Designing a nanobody against FabG

The target was the bacterial 3-oxoacyl-[acyl-carrier-protein] reductase FabG.

Target sequence: MEKQLDGYVAIVTGSTKGIGKAIAKDFAMKGADVVVIGTNKERAEKVVKELEQLGSKSFYKILDVSDFDAVHQAMDKVLQKMGKIDILVNNAGITKDNLLMKMSE

Starting nanobody, numbered sequentially along the chain: EVQLQASGGGLVQPGGSLRLSCAASGIDTLILLMSWYRQAPGKQREVVATINVLGSTKYQDSVEGRFTISRDMAKNTVYLQMNSLKPEDTAVYFCNAKTGFGSGGDYWGQGTQVTVSS

A model of the two together, with the target as the first chain:
Amino acid sequence: MEKQLDGYVAIVTGSTKGIGKAIAKDFAMKGADVVVIGTNKERAEKVVKELEQLGSKSFYKILDVSDFDAVHQAMDKVLQKMGKIDILVNNAGITKDNLLMKMSE
Amino acid sequence: EVQLQASGGGLVQPGGSLRLSCAASGIDTLILLMSWYRQAPGKQREVVATINVLGSTKYQDSVEGRFTISRDMAKNTVYLQMNSLKPEDTAVYFCNAKTGFGSGGDYWGQGTQVTVSS
């Protein structure tokens, strides 16, 4: 069965709980490989395991999204490890524009 | 072919405002970092403001509180709102876009002249 997001790499910030976690799980169910971003290691590890059970090649980064330099380094690591970034959902943003999507297609 | 098109410069009196814009075309990957730089005659090019892919911003001390960087992700366009302009803000302003770190893409726009004079 071919999934809608098969072969996509997605980053979801604020994805260790709440709406962000729900988005990450939906993407994984649709075939995406999902990078989990949060500030709590235990919650992030748990979410990655859930995404892997859904078939996602997932990992996490502990990251304060307000830390300019840390964001820079994390994105570089994602590119090195995954080769690309297709979807970015900024659920944890420091502004009131909390849900941004950028598609590479 | 990647192009960064900067516009919005001009002549303005002290205390005035200008809004610069820079549209990036030919880039079909995620832009990780967009910045405004400036270069005054006889001086080195310096970073003025930077915005990353998650919307976090960083400003040169001399412009913080007066300048605001923002971006439109859908249009790959970055803006610099310049308020309370001073003669020392006079420079050619350049936009920059980075799609990677190190060996990744690093693209520069044409400059746009900003002149603050009475």

All structures and binding effects described here were predicted by computation, and none was measured in a laboratory.

The first variant combined two swaps in the binder's CDR2, T to V at position 50 and G to A at position 55. The predicted effect was neutral. The model could not place the nanobody reliably on the target before or after, so there were no contacts to interpret. The starting design remained the current lead.

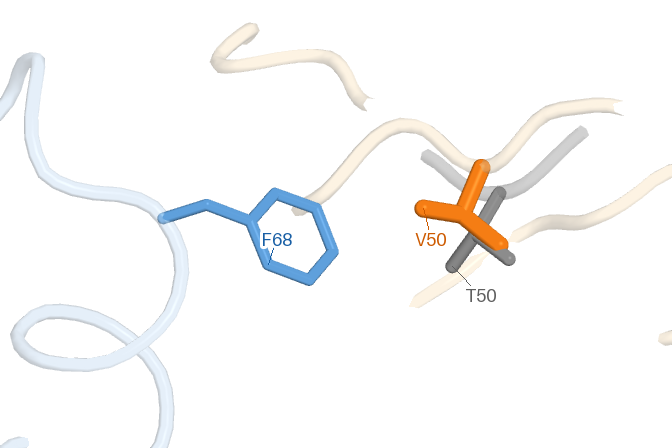
The T to V swap at binder position 50 is shown with target F68, with the old side chain in gray, the new one in orange and target residues in blue. The close-ups each come from a single predicted structure, whose polar contacts are dashed; the description keeps to bonds found in a majority of the models.

Swapping F to G at position 101, in CDR3, had a positive predicted effect. The binder now settled into a defined pose, with G101 grazing target L79. So faint a contact hardly explains the gain, but removing the ring may have relieved crowding or let the loop bend more freely. This variant became the current lead.

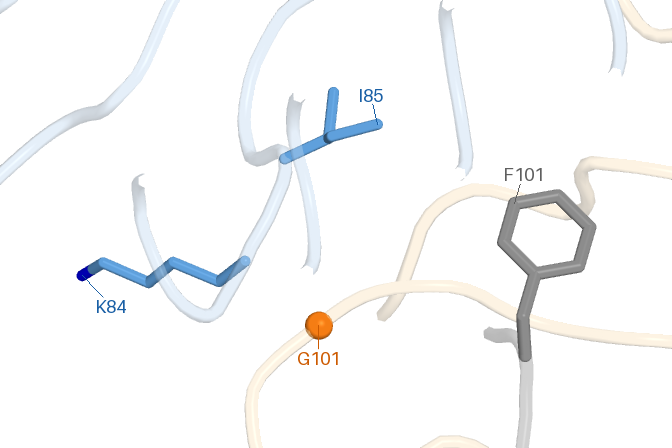
The F to G swap at binder position 101 is shown with target K84 and I85, with the old binder laid onto the new pose.

With D to Y at position 28, in CDR1, predicted binding was essentially unchanged. D28 had brushed target K102, and the tyrosine brushed target M103 and S104 instead, while binder N52 lost its packing against target V71. The position seemed too peripheral for a larger side chain to help, and the swap was dropped.

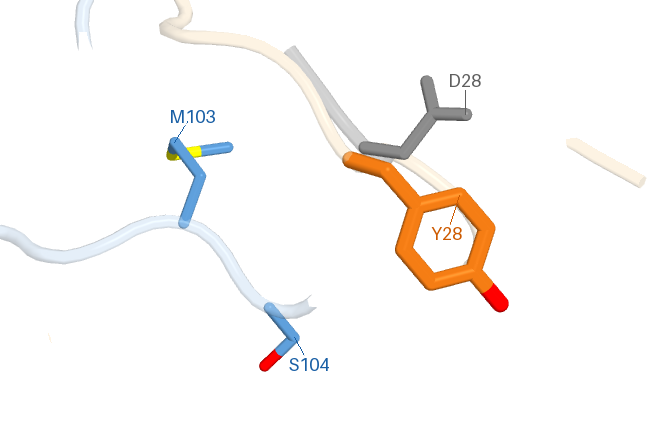
The D to Y swap at binder position 28 is shown with target M103 and S104, with the old binder laid onto the new pose.

D to F at position 28 was also predicted to be neutral. The light touch on target K102 disappeared, and the phenylalanine found no lasting partner. Neither aromatic ring had offered an advantage here, so the current lead kept D28.

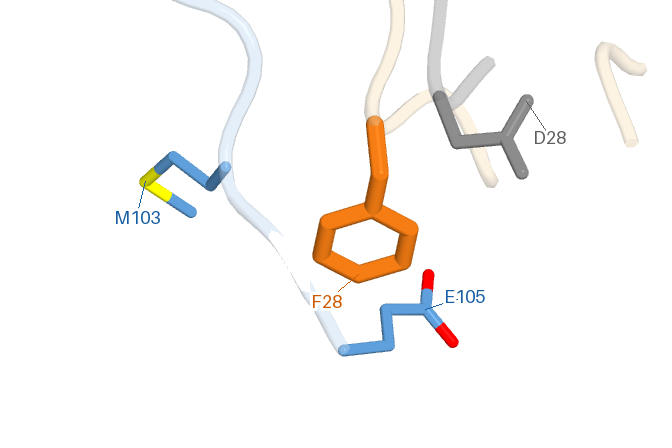
The D to F swap at binder position 28 is shown with target M103 and E105.

The next variant, T to I at position 57 in CDR2, made no appreciable difference to the prediction. Both side chains only skimmed target F68. Elsewhere, target I85 gained packing from binder L32 and a backbone-to-backbone hydrogen bond with binder G100. New contacts do not always mean a better design, and this swap was not kept.

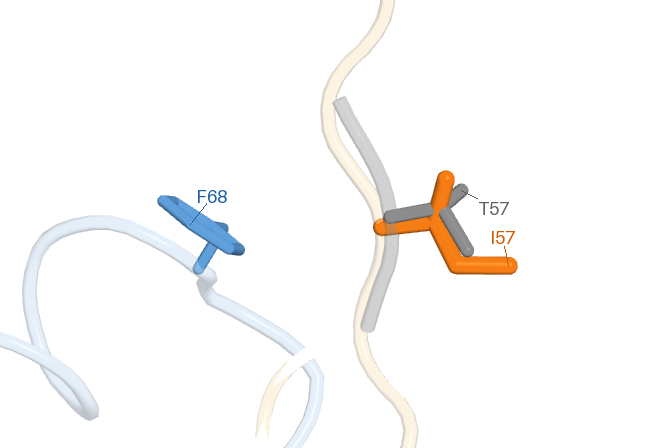
The T to I swap at binder position 57 is shown with target F68.

For G to L at position 55, the predicted effect was positive. Neither residue held a steady contact with the target, and the differences lay elsewhere. Binder L30 began to pack against target L79, while binder N52 left target V71 and binder S56 lost a hydrogen bond to the backbone of target V65. Leucine restricts the backbone more than glycine and may have adjusted how CDR2 sat, although the contacts did not settle the cause. The swap was carried forward.

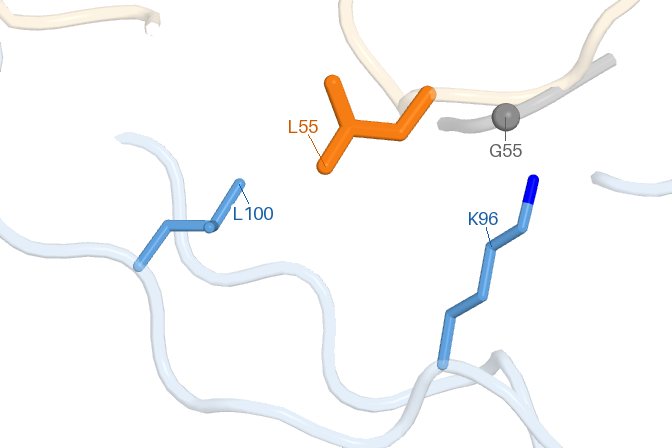
The G to L swap at binder position 55 is shown with target K96 and L100.

L to I at position 30 and V to I at position 53 together had a positive predicted effect. In CDR1, I30 retained the leucine's packing against target L79 and M103 but gave up I85. In CDR2, I53 stayed against target L88 and traded M75 for M103. Binder L33 lost its packing on target H72, and binder K58 lost a salt bridge to target D69. The isoleucines may have fitted this hydrophobic surface well enough to outweigh those losses, though neither could be credited alone. Both entered the current lead.

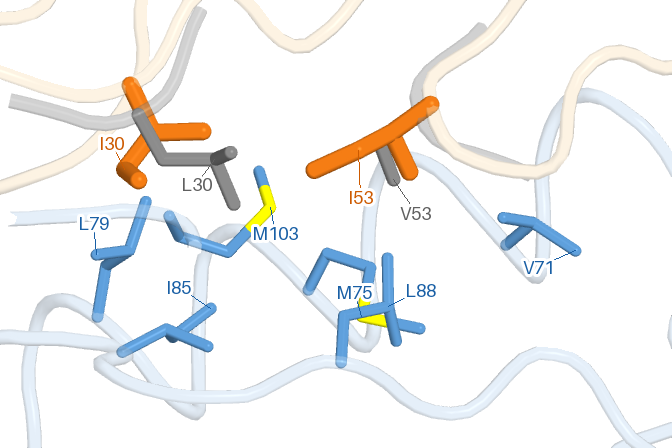
The V to I swap at binder position 53 and L to I swap at position 30 are shown with target V71, M75, L79, I85, L88 and M103.

Another variant paired I to E at position 51 with K to L at position 58, both in CDR2. Its predicted effect was strongly negative. Local contacts changed little, as position 51 still grazed target F68 and position 58 still packed against it. However, binder L54 came away from target M75, and binder M73 from target M103. Position 51 usually points into a nanobody's core, so a charge there may have disturbed the loop, but the loss of the lysine could also have mattered. Both swaps were rejected.

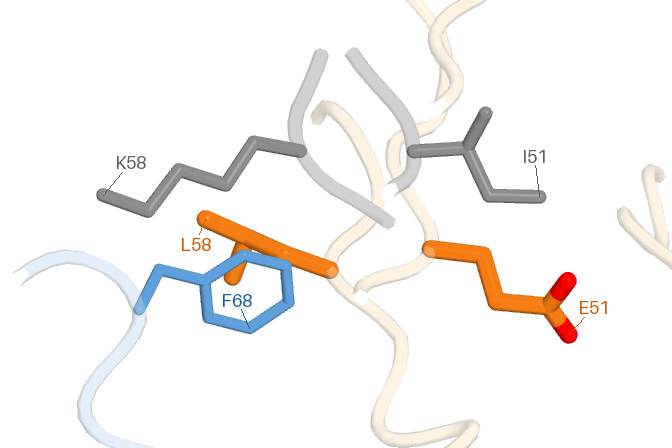
The K to L swap at binder position 58 and I to E swap at position 51 are shown with target F68.

Combining L to N at position 54 with G to R at position 101 also gave a large negative predicted effect. In the current lead, binder L54 had nestled among target T13, V65, V71, M75, L88 and N90, with a backbone hydrogen bond to N90. The backbone of binder G101 had bonded to target D76. The variant had no dependable pose at all. A polar amide plausibly suited the largely hydrophobic pocket poorly, and arginine may have crowded CDR3. The current lead stood.

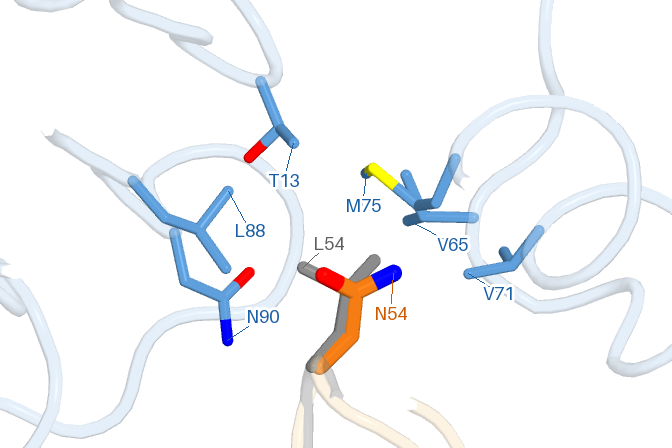
The L to N swap at binder position 54 is shown with target T13, V65, V71, M75, L88 and N90, with the variant laid onto the earlier design's pose.

When the same sites received L to F at position 54 and G to L at position 101, the predicted effect was negative. F54 occupied the pocket and reached target I11, L101 packed against target H72, Q73 and D76, and both backbone hydrogen bonds survived. But the pose shifted. Binder N52 and S56 gained hydrogen bonds to the backbone of target V65, while binder I30, L32 and I53 lost packing on target M103, D76 and L88, respectively. Making room for extra bulk apparently cost the neighbors their fit, and the variant was set aside.

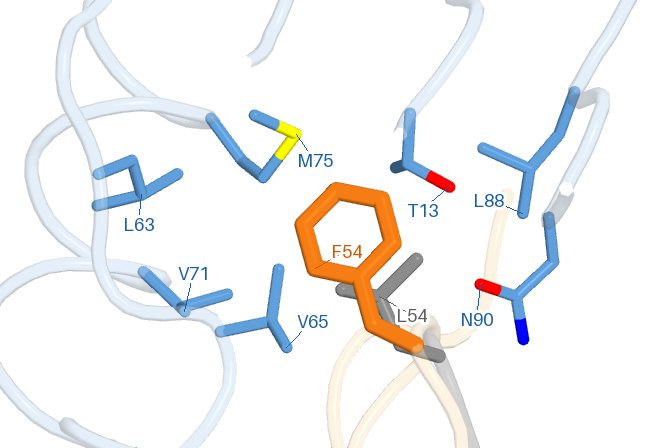
The L to F swap at binder position 54 is shown with target T13, L63, V65, V71, M75, L88 and N90.

A positive predicted effect followed from D to T at position 28 together with S to Q at position 56. Position 28 had no steady target contact before or after. In CDR2, Q56 preserved the serine's packing against target F68 and added a hydrogen bond to the backbone of target V65. The reach of the longer polar side chain was a plausible explanation, although the swaps were not tested separately. This variant became the current lead.

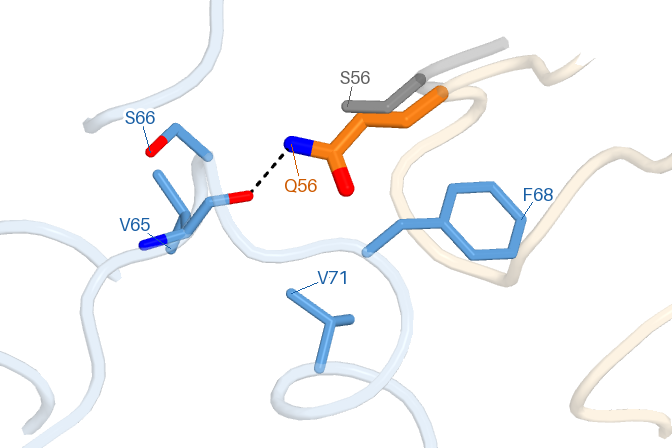
The S to Q swap at binder position 56 is shown with target V65, S66, F68 and V71.

I to T at position 30, combined with L to R at position 54, was negative in the prediction. The binder adopted a different pose. T30 lay against target K57 instead of L79 and M103. R54 abandoned the pocket formed by target V65, V71, L88 and N90, bonded to the backbone of target G7 and M82, and lay against the like-charged target K84. Making two hydrophobic contact points polar probably removed much of what held the original pose. Neither swap was retained.

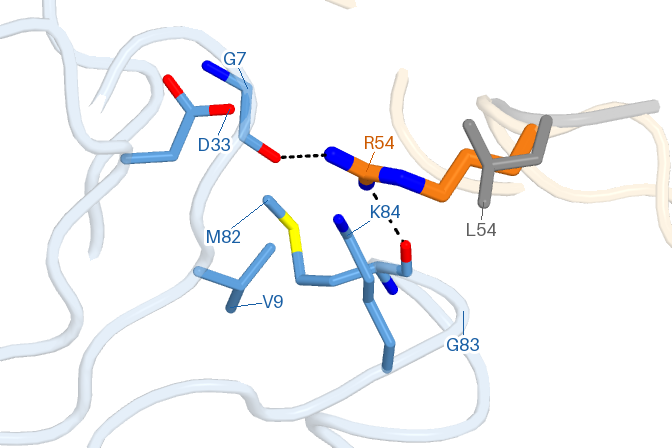
The L to R swap at binder position 54 is shown with target G7, V9, D33, M82, G83 and K84, with the old binder laid onto the new pose.

Changing D to N at position 106, in CDR3, left predicted binding about where it was. Neither residue engaged the target steadily, which may be why removing the charge mattered so little. The current lead kept D106.

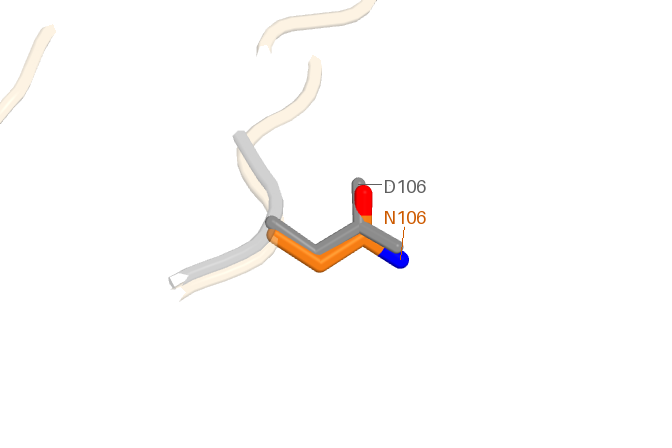
The D to N swap at binder position 106 is shown, with no target residue close enough to be drawn.

The predicted effect of L to Y at position 32 with N to V at position 52 was strongly negative. Binder L32, in CDR1, had rested on target H72, M75, D76 and L79 along one face of a helix, and binder N52 had packed against target F68. With both changed, no reliable pose remained. Tyrosine may have been too large for the helix face, or valine may have upset the CDR2 turn. The pair was discarded.

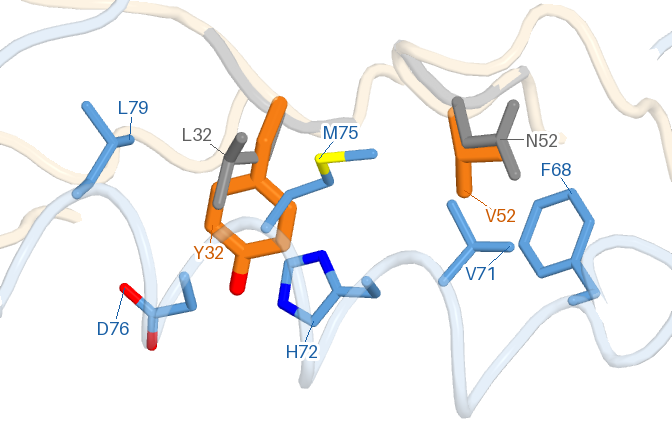
The L to Y swap at binder position 32 and N to V swap at position 52 are shown with target F68, V71, H72, M75, D76 and L79, with the variant laid onto the earlier design's pose.

A variant with I to S at position 30 and L to I at position 54 had a negative predicted effect. S30 still met target L79 but no longer M103, and I54 kept target V71, L88 and N90 but lost V65. Serine is short and polar, and isoleucine branches closer to the backbone than leucine, so each may have covered its patch less fully. The current lead was unchanged.

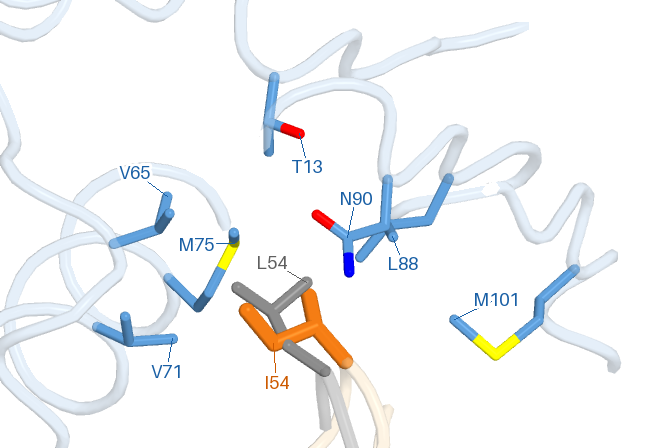
The L to I swap at binder position 54 is shown with target T13, V65, V71, M75, L88, N90 and M101.

S to G at position 103, in CDR3, was neutral in its predicted effect. Neither residue made a lasting contact with the target, and although binder L32 lost its packing on target L79, this made little overall difference. The swap was not adopted.

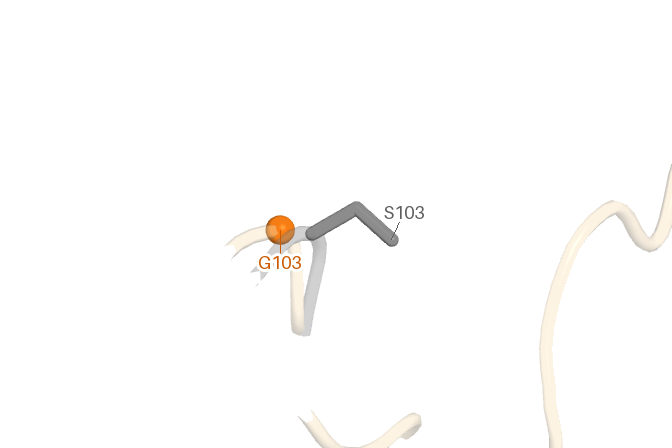
The S to G swap at binder position 103 is shown, with no target residue close enough to be drawn.

The best design overall was therefore the current lead, carrying D to T at position 28, L to I at 30, V to I at 53, G to L at 55, S to Q at 56 and F to G at 101. Its predicted binding was far better than that of the start, and its interface was modelled with confidence.

Final nanobody sequence: EVQLQASGGGLVQPGGSLRLSCAASGITTIILLMSWYRQAPGKQREVVATINILLQTKYQDSVEGRFTISRDMAKNTVYLQMNSLKPEDTAVYFCNAKTGGGSGGDYWGQGTQVTVSS

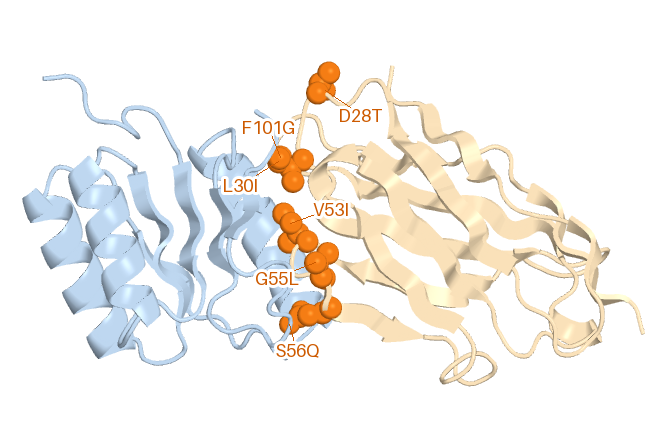
The whole final complex is shown with the target in pale blue, the binder in pale orange and the side chains that differ from the start as orange spheres.

Taken together, the predictions favored medium-sized aliphatic side chains on a largely hydrophobic target surface. In CDR2, binder L54 sat among target V65, V71, L88 and N90, and I53 covered target M75, L88 and M103. In CDR1, I30 bridged target L79 and M103, while L32 lay along the helix from target H72 to L79. Around these, binder L33, T50, N52, Q56 and K58 packed against target F68, and binder L55 met target N98. The favored polar contacts involved backbone atoms, with binder Q56 bonding to the main chain of target V65 and the main chain of binder G101 bonding to target D76.

The predictions argued against polar residues at binder position 30, a charge at 51, and bulky side chains at 32 or 101. Every variant that replaced L54 also fared worse, whether the replacement was polar, charged, aromatic or differently branched. Most of these cautions came from paired swaps, so they remain inferences about the individual positions. Single swaps at binder positions 28, 57, 103 and 106, all at or beyond the edge of the interface, offered little predicted benefit.